# Reading the interface of a thioesterase minibinder

## The starting design

The target is an acyl-CoA thioesterase from Ferrimicrobium, possibly a single domain of it: MGGICYVARVGITGCYMREDGMGMAAVAEHIEYRRELFPDDTVTIHTALMRVSNSSCQFKHTMTCEEIGEVIATAELTGVHIDRSTHSSRPFPLEVRDAFESIRITT

The starting binder has 82 residues: RKRRKRKVKATFEFEFEDEGRKLRVRIEVEFESDEEIAEKAREMFKEKVEEIKKEGLFLSIKELFELASTLIILLVYSLASH

The predicted pose of the binder on its target:
Amino acid sequence: MGGICYVARVGITGCYMREDGMGMAAVAEHIEYRRELFPDDTVTIHTALMRVSNSSCQFKHTMTCEEIGEVIATAELTGVHIDRSTHSSRPFPLEVRDAFESIRITT
Amino acid sequence: RKRRKRKVKATFEFEFEDEGRKLRVRIEVEFESDEEIAEKAREMFKEKVEEIKKEGLFLSIKELFELASTLIILLVYSLASH
Repeated sequence: MGGICYVARVGITGCYMREDGMGMAAVAEHIEYRRELFPDDTVTIHTALMRVSNSSCQFKHTMTCEEIGEVIATAELTGVHIDRSTHSSRPFPLEVRDAFESIRITT
Repeated sequence: RKRRKRKVKATFEFEFEDEGRKLRVRIEVEFESDEEIAEKAREMFKEKVEEIKKEGLFLSIKELFELASTLIILLVYSLASH
């Protein structure tokens, strides 16, 4: 049985909160669970920022089990910059948008 | 136009324990950047992960994916704040 998610207390859940009334919310999460995890397994999560738009970003994740070299789960998560008071999307500030672009994986 | 960027990885590891069983987690975040940004990312991610380890919380697969996404978001806002 899992405990309370520490992630929520530090803004790691599907919603990251900022002091200026803005935040990031997960609006689409597609997760495929392929195999069970077993005790003492070692897992690696490969994560990349794939897409950035005016108000959104998309991450791709792959979890593999080191012991057998197989995929445990995959995910595509989309976060949206949101005004917490109106629950509407808002463009990223220019400096934030530029920072996303500075680390986004391009192909 | 983005010049002088290359693919880099930031890797960090931690351990969860539940009822005498351990799960070892390695998170590899891949991004394109120069080496200065990559080093900042590694330091920032290490600090955040140590906070999580001190709490002793067990994270589900979904929560682990969300953690990885949030680490990138935190990095972005850190980069944007200077």

Every structure and binding outcome here comes from computation, and none has been measured.

The binder's second strand pairs with the target's backbone from Asp40 to Thr47. Its second helix lies across the target's sheet, with binder Phe65 among target Ile45, His61 and Met63, and reaches the target helix bearing Val96 and Phe100. Each variant swaps binder residues in the reference, meaning the best design so far.

## The paired strand and the helix face

Is predicted binding diminished in the Lys5→Arg, Glu28→Asp variant?

Result: No, it is about level, and the reference stays. The shorter Asp28 loses a hydrogen bond to target His46 but keeps the backbone pairing, which may matter more. Arg5 moves its loop's hydrogen bonding from the backbone of target Ser102 to that of Glu101 and Arg104.

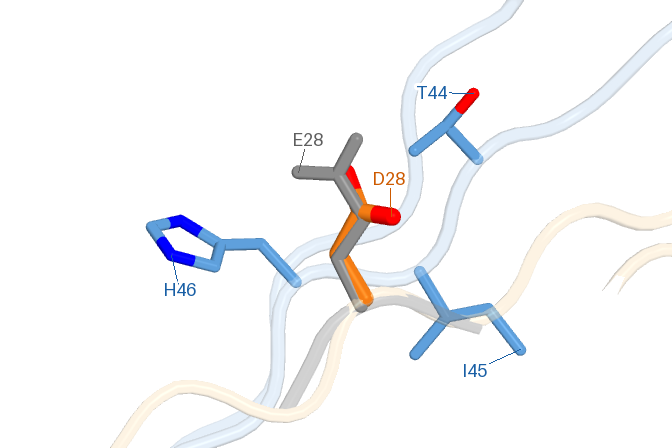
Glu28→Asp beside target Thr44, Ile45 and His46, with the old side chain gray, the new one orange and the target's residues blue. The close-ups each come from a single predicted structure, whose polar contacts are dashed; some don't hold up in repeat predictions, and the text doesn't count them.

Do Phe58→Tyr and Tyr77→Asp bring about stronger predicted binding?

Result: No; it roughly matches the reference, which stands. Asp77 gives up the ring's packing against target Arg18 and Val96 but forms a salt bridge with Arg18, plausibly an even trade. Tyr58 only grazes target Arg9.

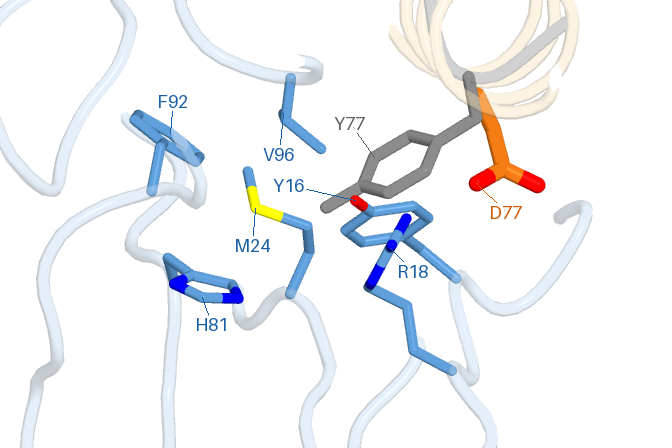
Tyr77→Asp with target Tyr16, Arg18 and Val96.

Where does the Arg24→Glu, Leu67→Tyr variant land relative to the reference?

Result: On par in the prediction, so neither swap is kept. Glu24 preserves the backbone pairing despite its reversed charge, and hydrogen-bonds to target Thr42 instead of Asp40. Tyr67 loses leucine's contact with target Val7.

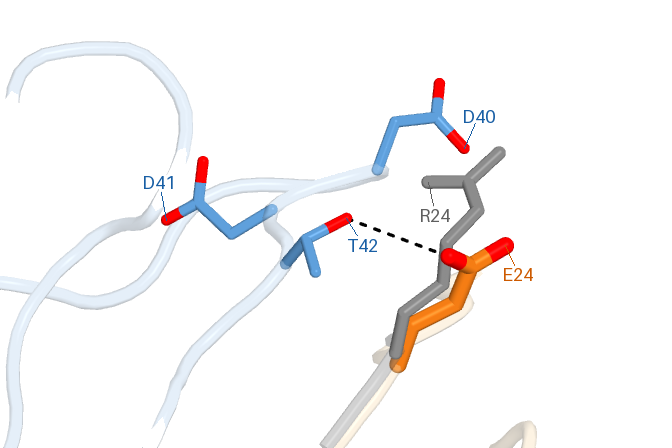
Arg24→Glu beside target Asp40, Asp41 and Thr42.

Do Val25→Met and Ile73→Phe hurt binding to the target?

Result: Yes, predicted binding suffers, and both are dropped. Met25 rests on target Ile45 instead of Val43, while Phe73 exchanges target Tyr16 for Gly14 and Cys15. Binder Lys22 loses its backbone bond to target Asp40, so the added bulk may unsettle the end of the strand.

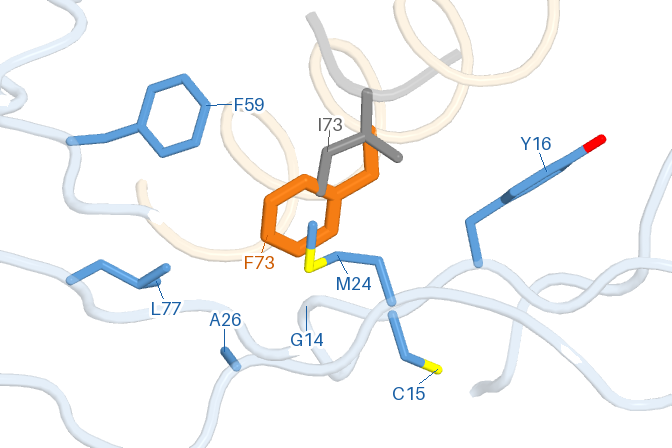
Ile73→Phe among target Gly14, Cys15, Tyr16, Met24 and Phe59.

What, is the predicted effect of Ile27→Phe with Arg42→Lys?

Result: Positive, and this variant becomes the reference. Phe27 lies against target Ile45 as isoleucine did, and binder Val25 now reaches Ile45 too. Position 42 has no lasting target contact either way. Fuller hydrophobic packing may explain the gain, though neither swap is tested alone.

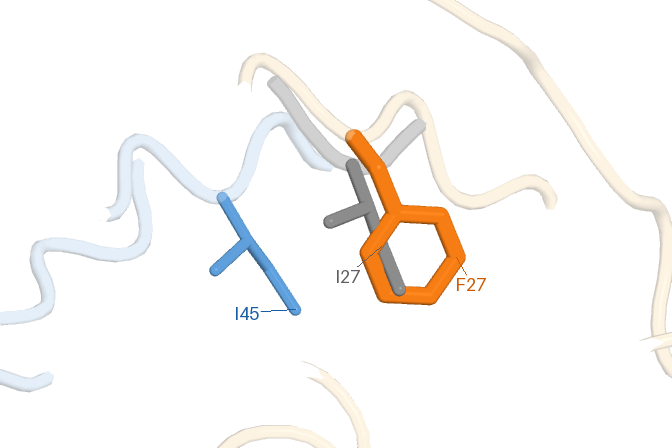
Ile27→Phe beside target Ile45.

## The second helix and its neighbours

What happens to binding when the binder carries Glu28→Met and Glu66→Arg?

Result: Predicted binding deteriorates sharply, and the reference holds. Arg66 turns a like-charge approach to target Glu29 into a salt bridge and adds contacts with target Thr13 and Gly14. Met28 keeps glutamate's contacts but lacks its charge. The contacts look favorable and do not explain the loss.

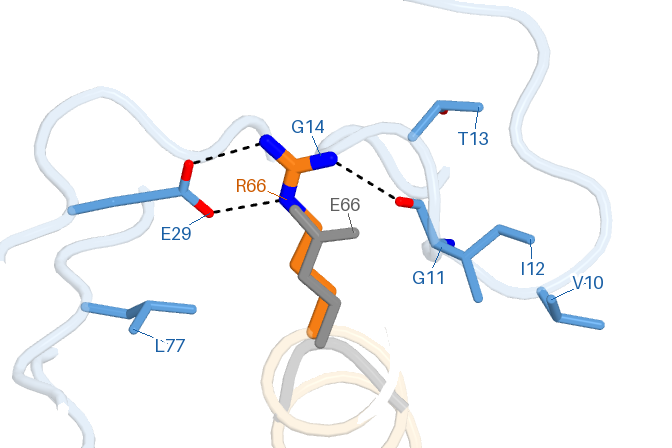
Glu66→Arg near target Ile12, Thr13, Gly14 and Glu29.

Is predicted binding diminished in the Glu66→Tyr, Ile72→Met variant?

Result: Yes, diminished, so it is set aside. Tyr66 hydrogen-bonds to target Glu29 and, like arginine, extends to target Thr13 and Gly14; perhaps large side chains crowd this spot. Met72 adds a contact with target Thr47, while binder Glu32 loses its backbone bond to target Ile103.

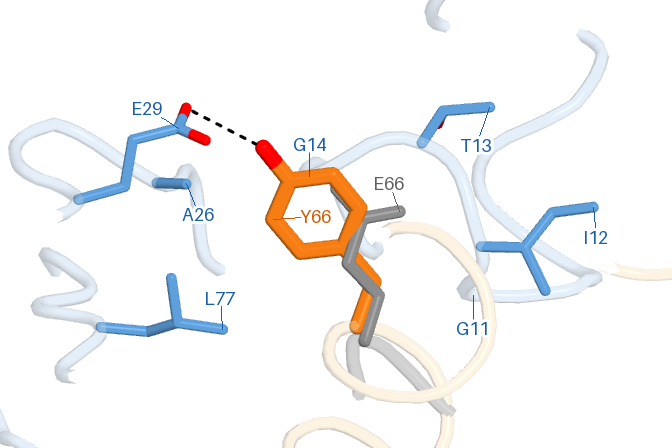
Glu66→Tyr near target Ile12, Thr13, Gly14, Glu29 and Leu77.

Do Lys22→Glu and Thr70→Ile bring about stronger binding?

Result: No, predicted binding weakens greatly, and neither is kept. Glu22 retains the backbone bond to target Asp40 but puts a negative charge beside that acid, a possible source of repulsion. Position 70 makes no steady target contact before or after.

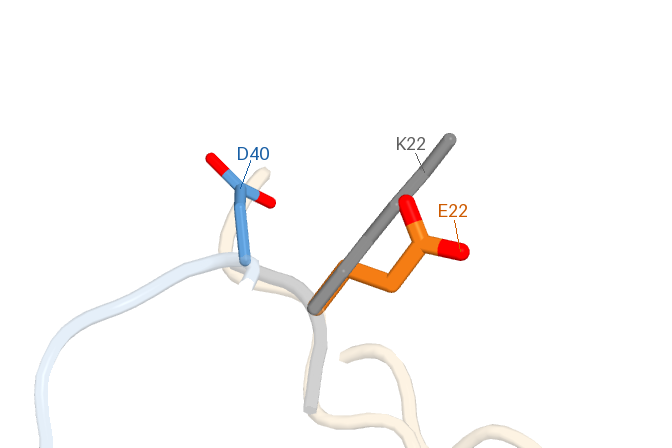
Lys22→Glu beside target Asp40.

Where does the Leu64→Met, Leu75→Arg variant land?

Result: Far below the reference in the prediction, so it is discarded. Met64 touches target Ile45 and Met63 just as leucine does. Arg75 loses a faint contact with target Ile103. These small changes explain little, although a charge among the helix's hydrophobic residues could disturb the binder's own packing.

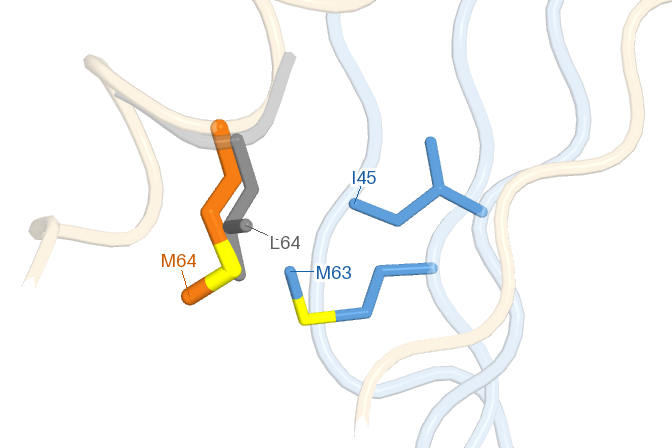
Leu64→Met against target Ile45 and Met63.

Do Glu28→Asn and Phe65→Asn hurt binding?

Result: Yes, predicted binding suffers badly, and the reference stays. Small, polar Asn65 keeps target His61 and Ala75 but loses the ring's contacts with Ile31, Ile45, Met63, Ala73 and Thr74, probably leaving a hydrophobic pocket underfilled. Asn28 loses its packing on target Thr44 and His46 and its backbone bond to Thr47. Either swap could be costly.

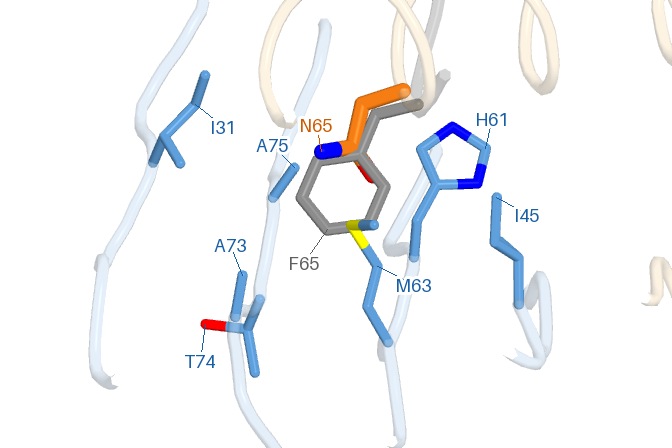
Phe65→Asn among target Ile31, Ile45, His61, Met63 and Ala75.

What, is the predicted effect of Lys22→Leu with Val76→Thr?

Result: Negative, strongly so; both are dropped. Thr76 brings a hydroxyl to a hydrophobic patch and loses target Ile103, while binder Glu30 and Glu32 lose backbone bonds to the target. Leu22 still pairs with target Asp40. Both replacements of Lys22 remove a positive charge near that acid, which may contribute.

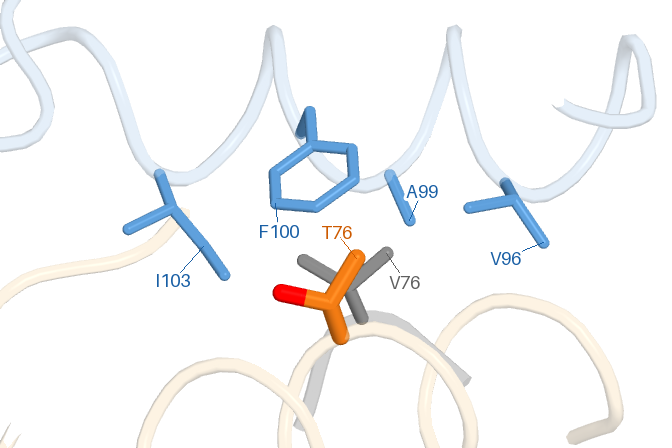
Val76→Thr facing target Val96, Ala99, Phe100 and Ile103.

## The strand edge and nearby loops

What happens to binding when the binder carries Arg24→His and Ser33→Gln?

Result: Predicted binding falls steeply, and the reference is unchanged. His24 keeps arginine's backbone pairing and its contact with target Thr42. Gln33 gains a hydrogen bond to target Ser102, which serine only brushes. Neither change accounts for the drop.

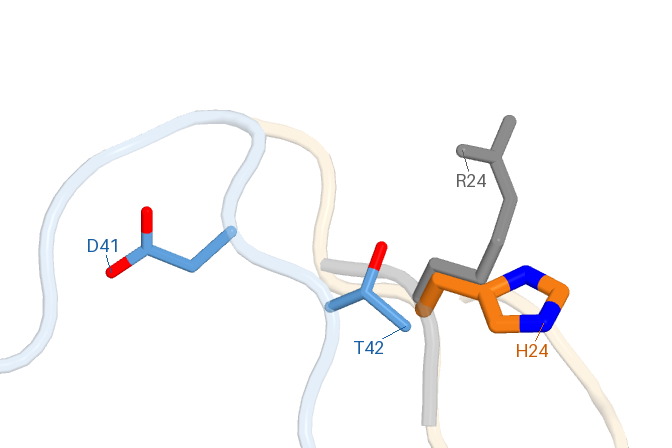
Arg24→His beside target Asp41 and Thr42.

Is predicted binding diminished in the Glu28→Gln, Leu74→Tyr variant?

Result: Yes, greatly, so it is not kept. Gln28 reproduces glutamate's contacts without the charge, and Tyr74 just reaches target Cys15, where leucine has no steady contact. Further along the strand, binder Glu30 and Glu32 lose backbone bonds to target Thr47 and Ile103, suggesting a loosened pairing.

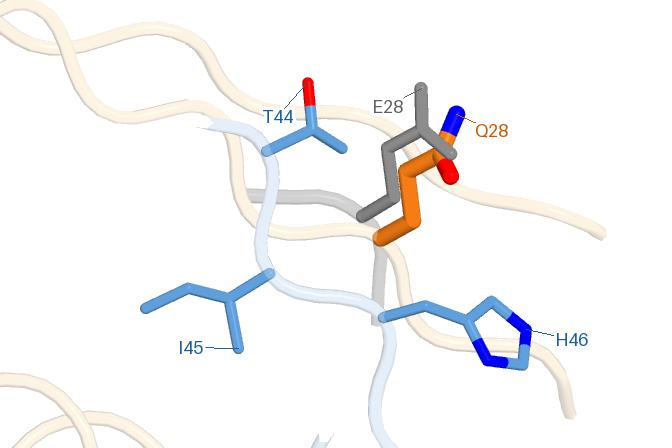
Glu28→Gln beside target Thr44, Ile45 and His46.

Do Asp34→Glu and Phe58→Lys bring about stronger binding?

Result: Yes, stronger binding is predicted, and this variant becomes the reference. Neither loop position holds a steady target contact before or after. Binder Ser69 and Ile73 now meet target Ile12 in place of binder Glu66, and binder Thr70 meets target Val7. The benefit may therefore be indirect, through a better-seated helix.

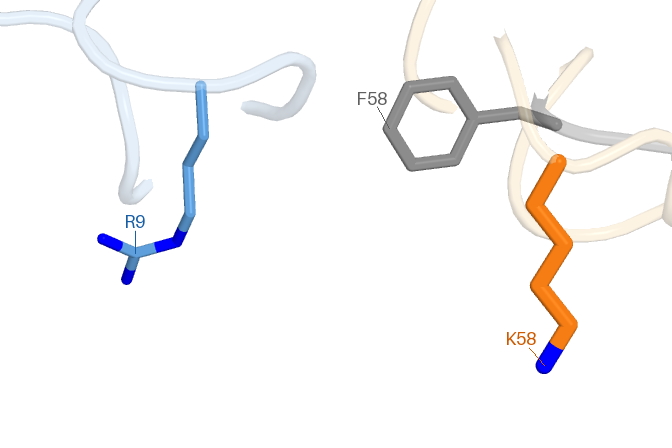
Phe58→Lys with target Arg9.

Where does the Arg24→Gln, Glu63→Met variant land?

Result: On par in the prediction, leaving the reference in place. Gln24 preserves the backbone pairing and the contact with target Thr42, further suggesting that arginine's charge is dispensable here. Met63 loses only a faint touch on target Val10.

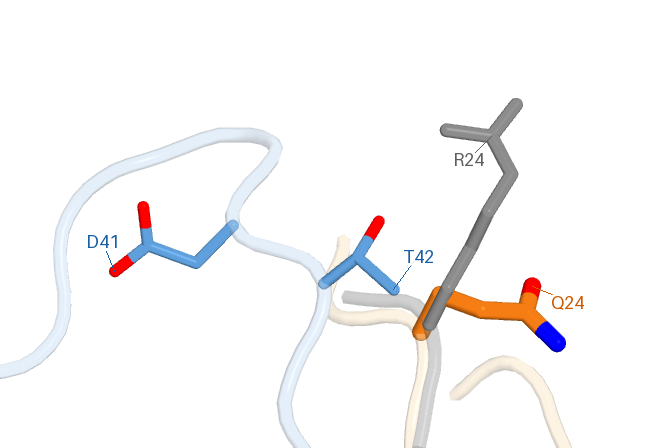
Arg24→Gln beside target Asp41 and Thr42.

Do Arg26→Ser and Leu57→Met hurt binding?

Result: No, the prediction is essentially neutral, and the reference stands. Even the small Ser26 pairs with target Val43 and Ile45 and touches Thr44, so this position seems to work mainly through its backbone. Met57 gives up a marginal contact with target Val10.

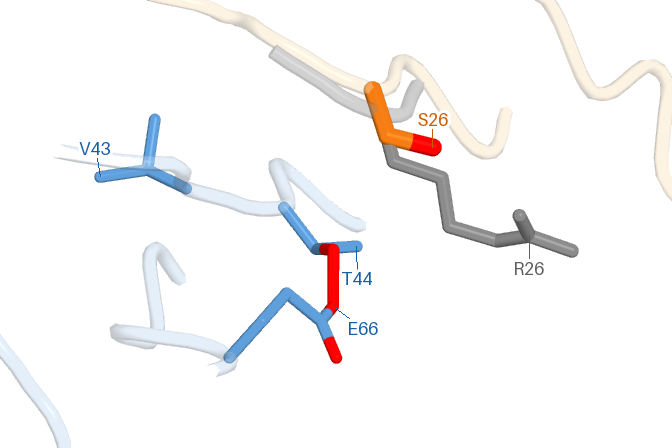
Arg26→Ser near target Val43, Thr44 and Glu66.

## What this target wants

The best design carries Ile27→Phe, Asp34→Glu, Arg42→Lys and Phe58→Lys, and is predicted to bind far better than the start, with a confidently modelled interface: RKRRKRKVKATFEFEFEDEGRKLRVRFEVEFESEEEIAEKAKEMFKEKVEEIKKEGLKLSIKELFELASTLIILLVYSLASH

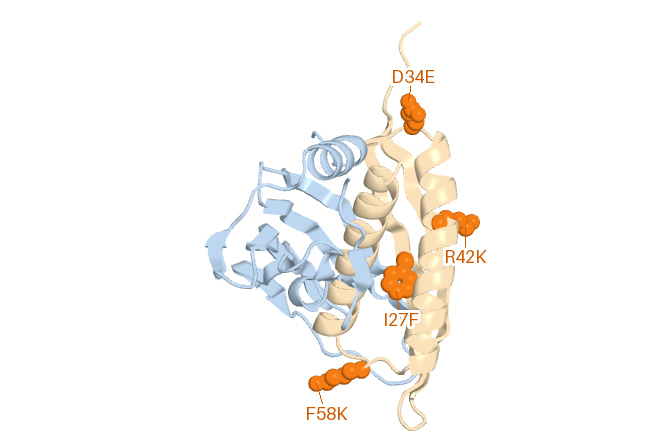
The final complex, with the target pale blue, the binder pale orange and the side chains that differ from the start as orange spheres.

The predictions favor a binder strand that pairs with target Asp40 through Thr47 and continues to target Ile103, with hydrophobic side chains at binder positions 23, 25, 27 and 31. Binder position 24 accepts Arg, Glu or Gln, and position 26 accepts Arg or Ser. They also favor keeping binder Lys22 and an acid at position 28, since every variant that removes either charge fares far worse.

On the binder's helix, the predictions favor aromatic Phe65 in the pocket by target Ile45, His61 and Met63, flanked by aliphatic Ile61, Leu64, Ile72 and Ile73, with Val76 against target Phe100 and Ile103. Polar replacements at binder positions 65, 75 and 76 and bulkier ones at 66, 73 and 74 look best avoided, even when they add contacts. Because the swaps come in pairs, each of these preferences remains an inference.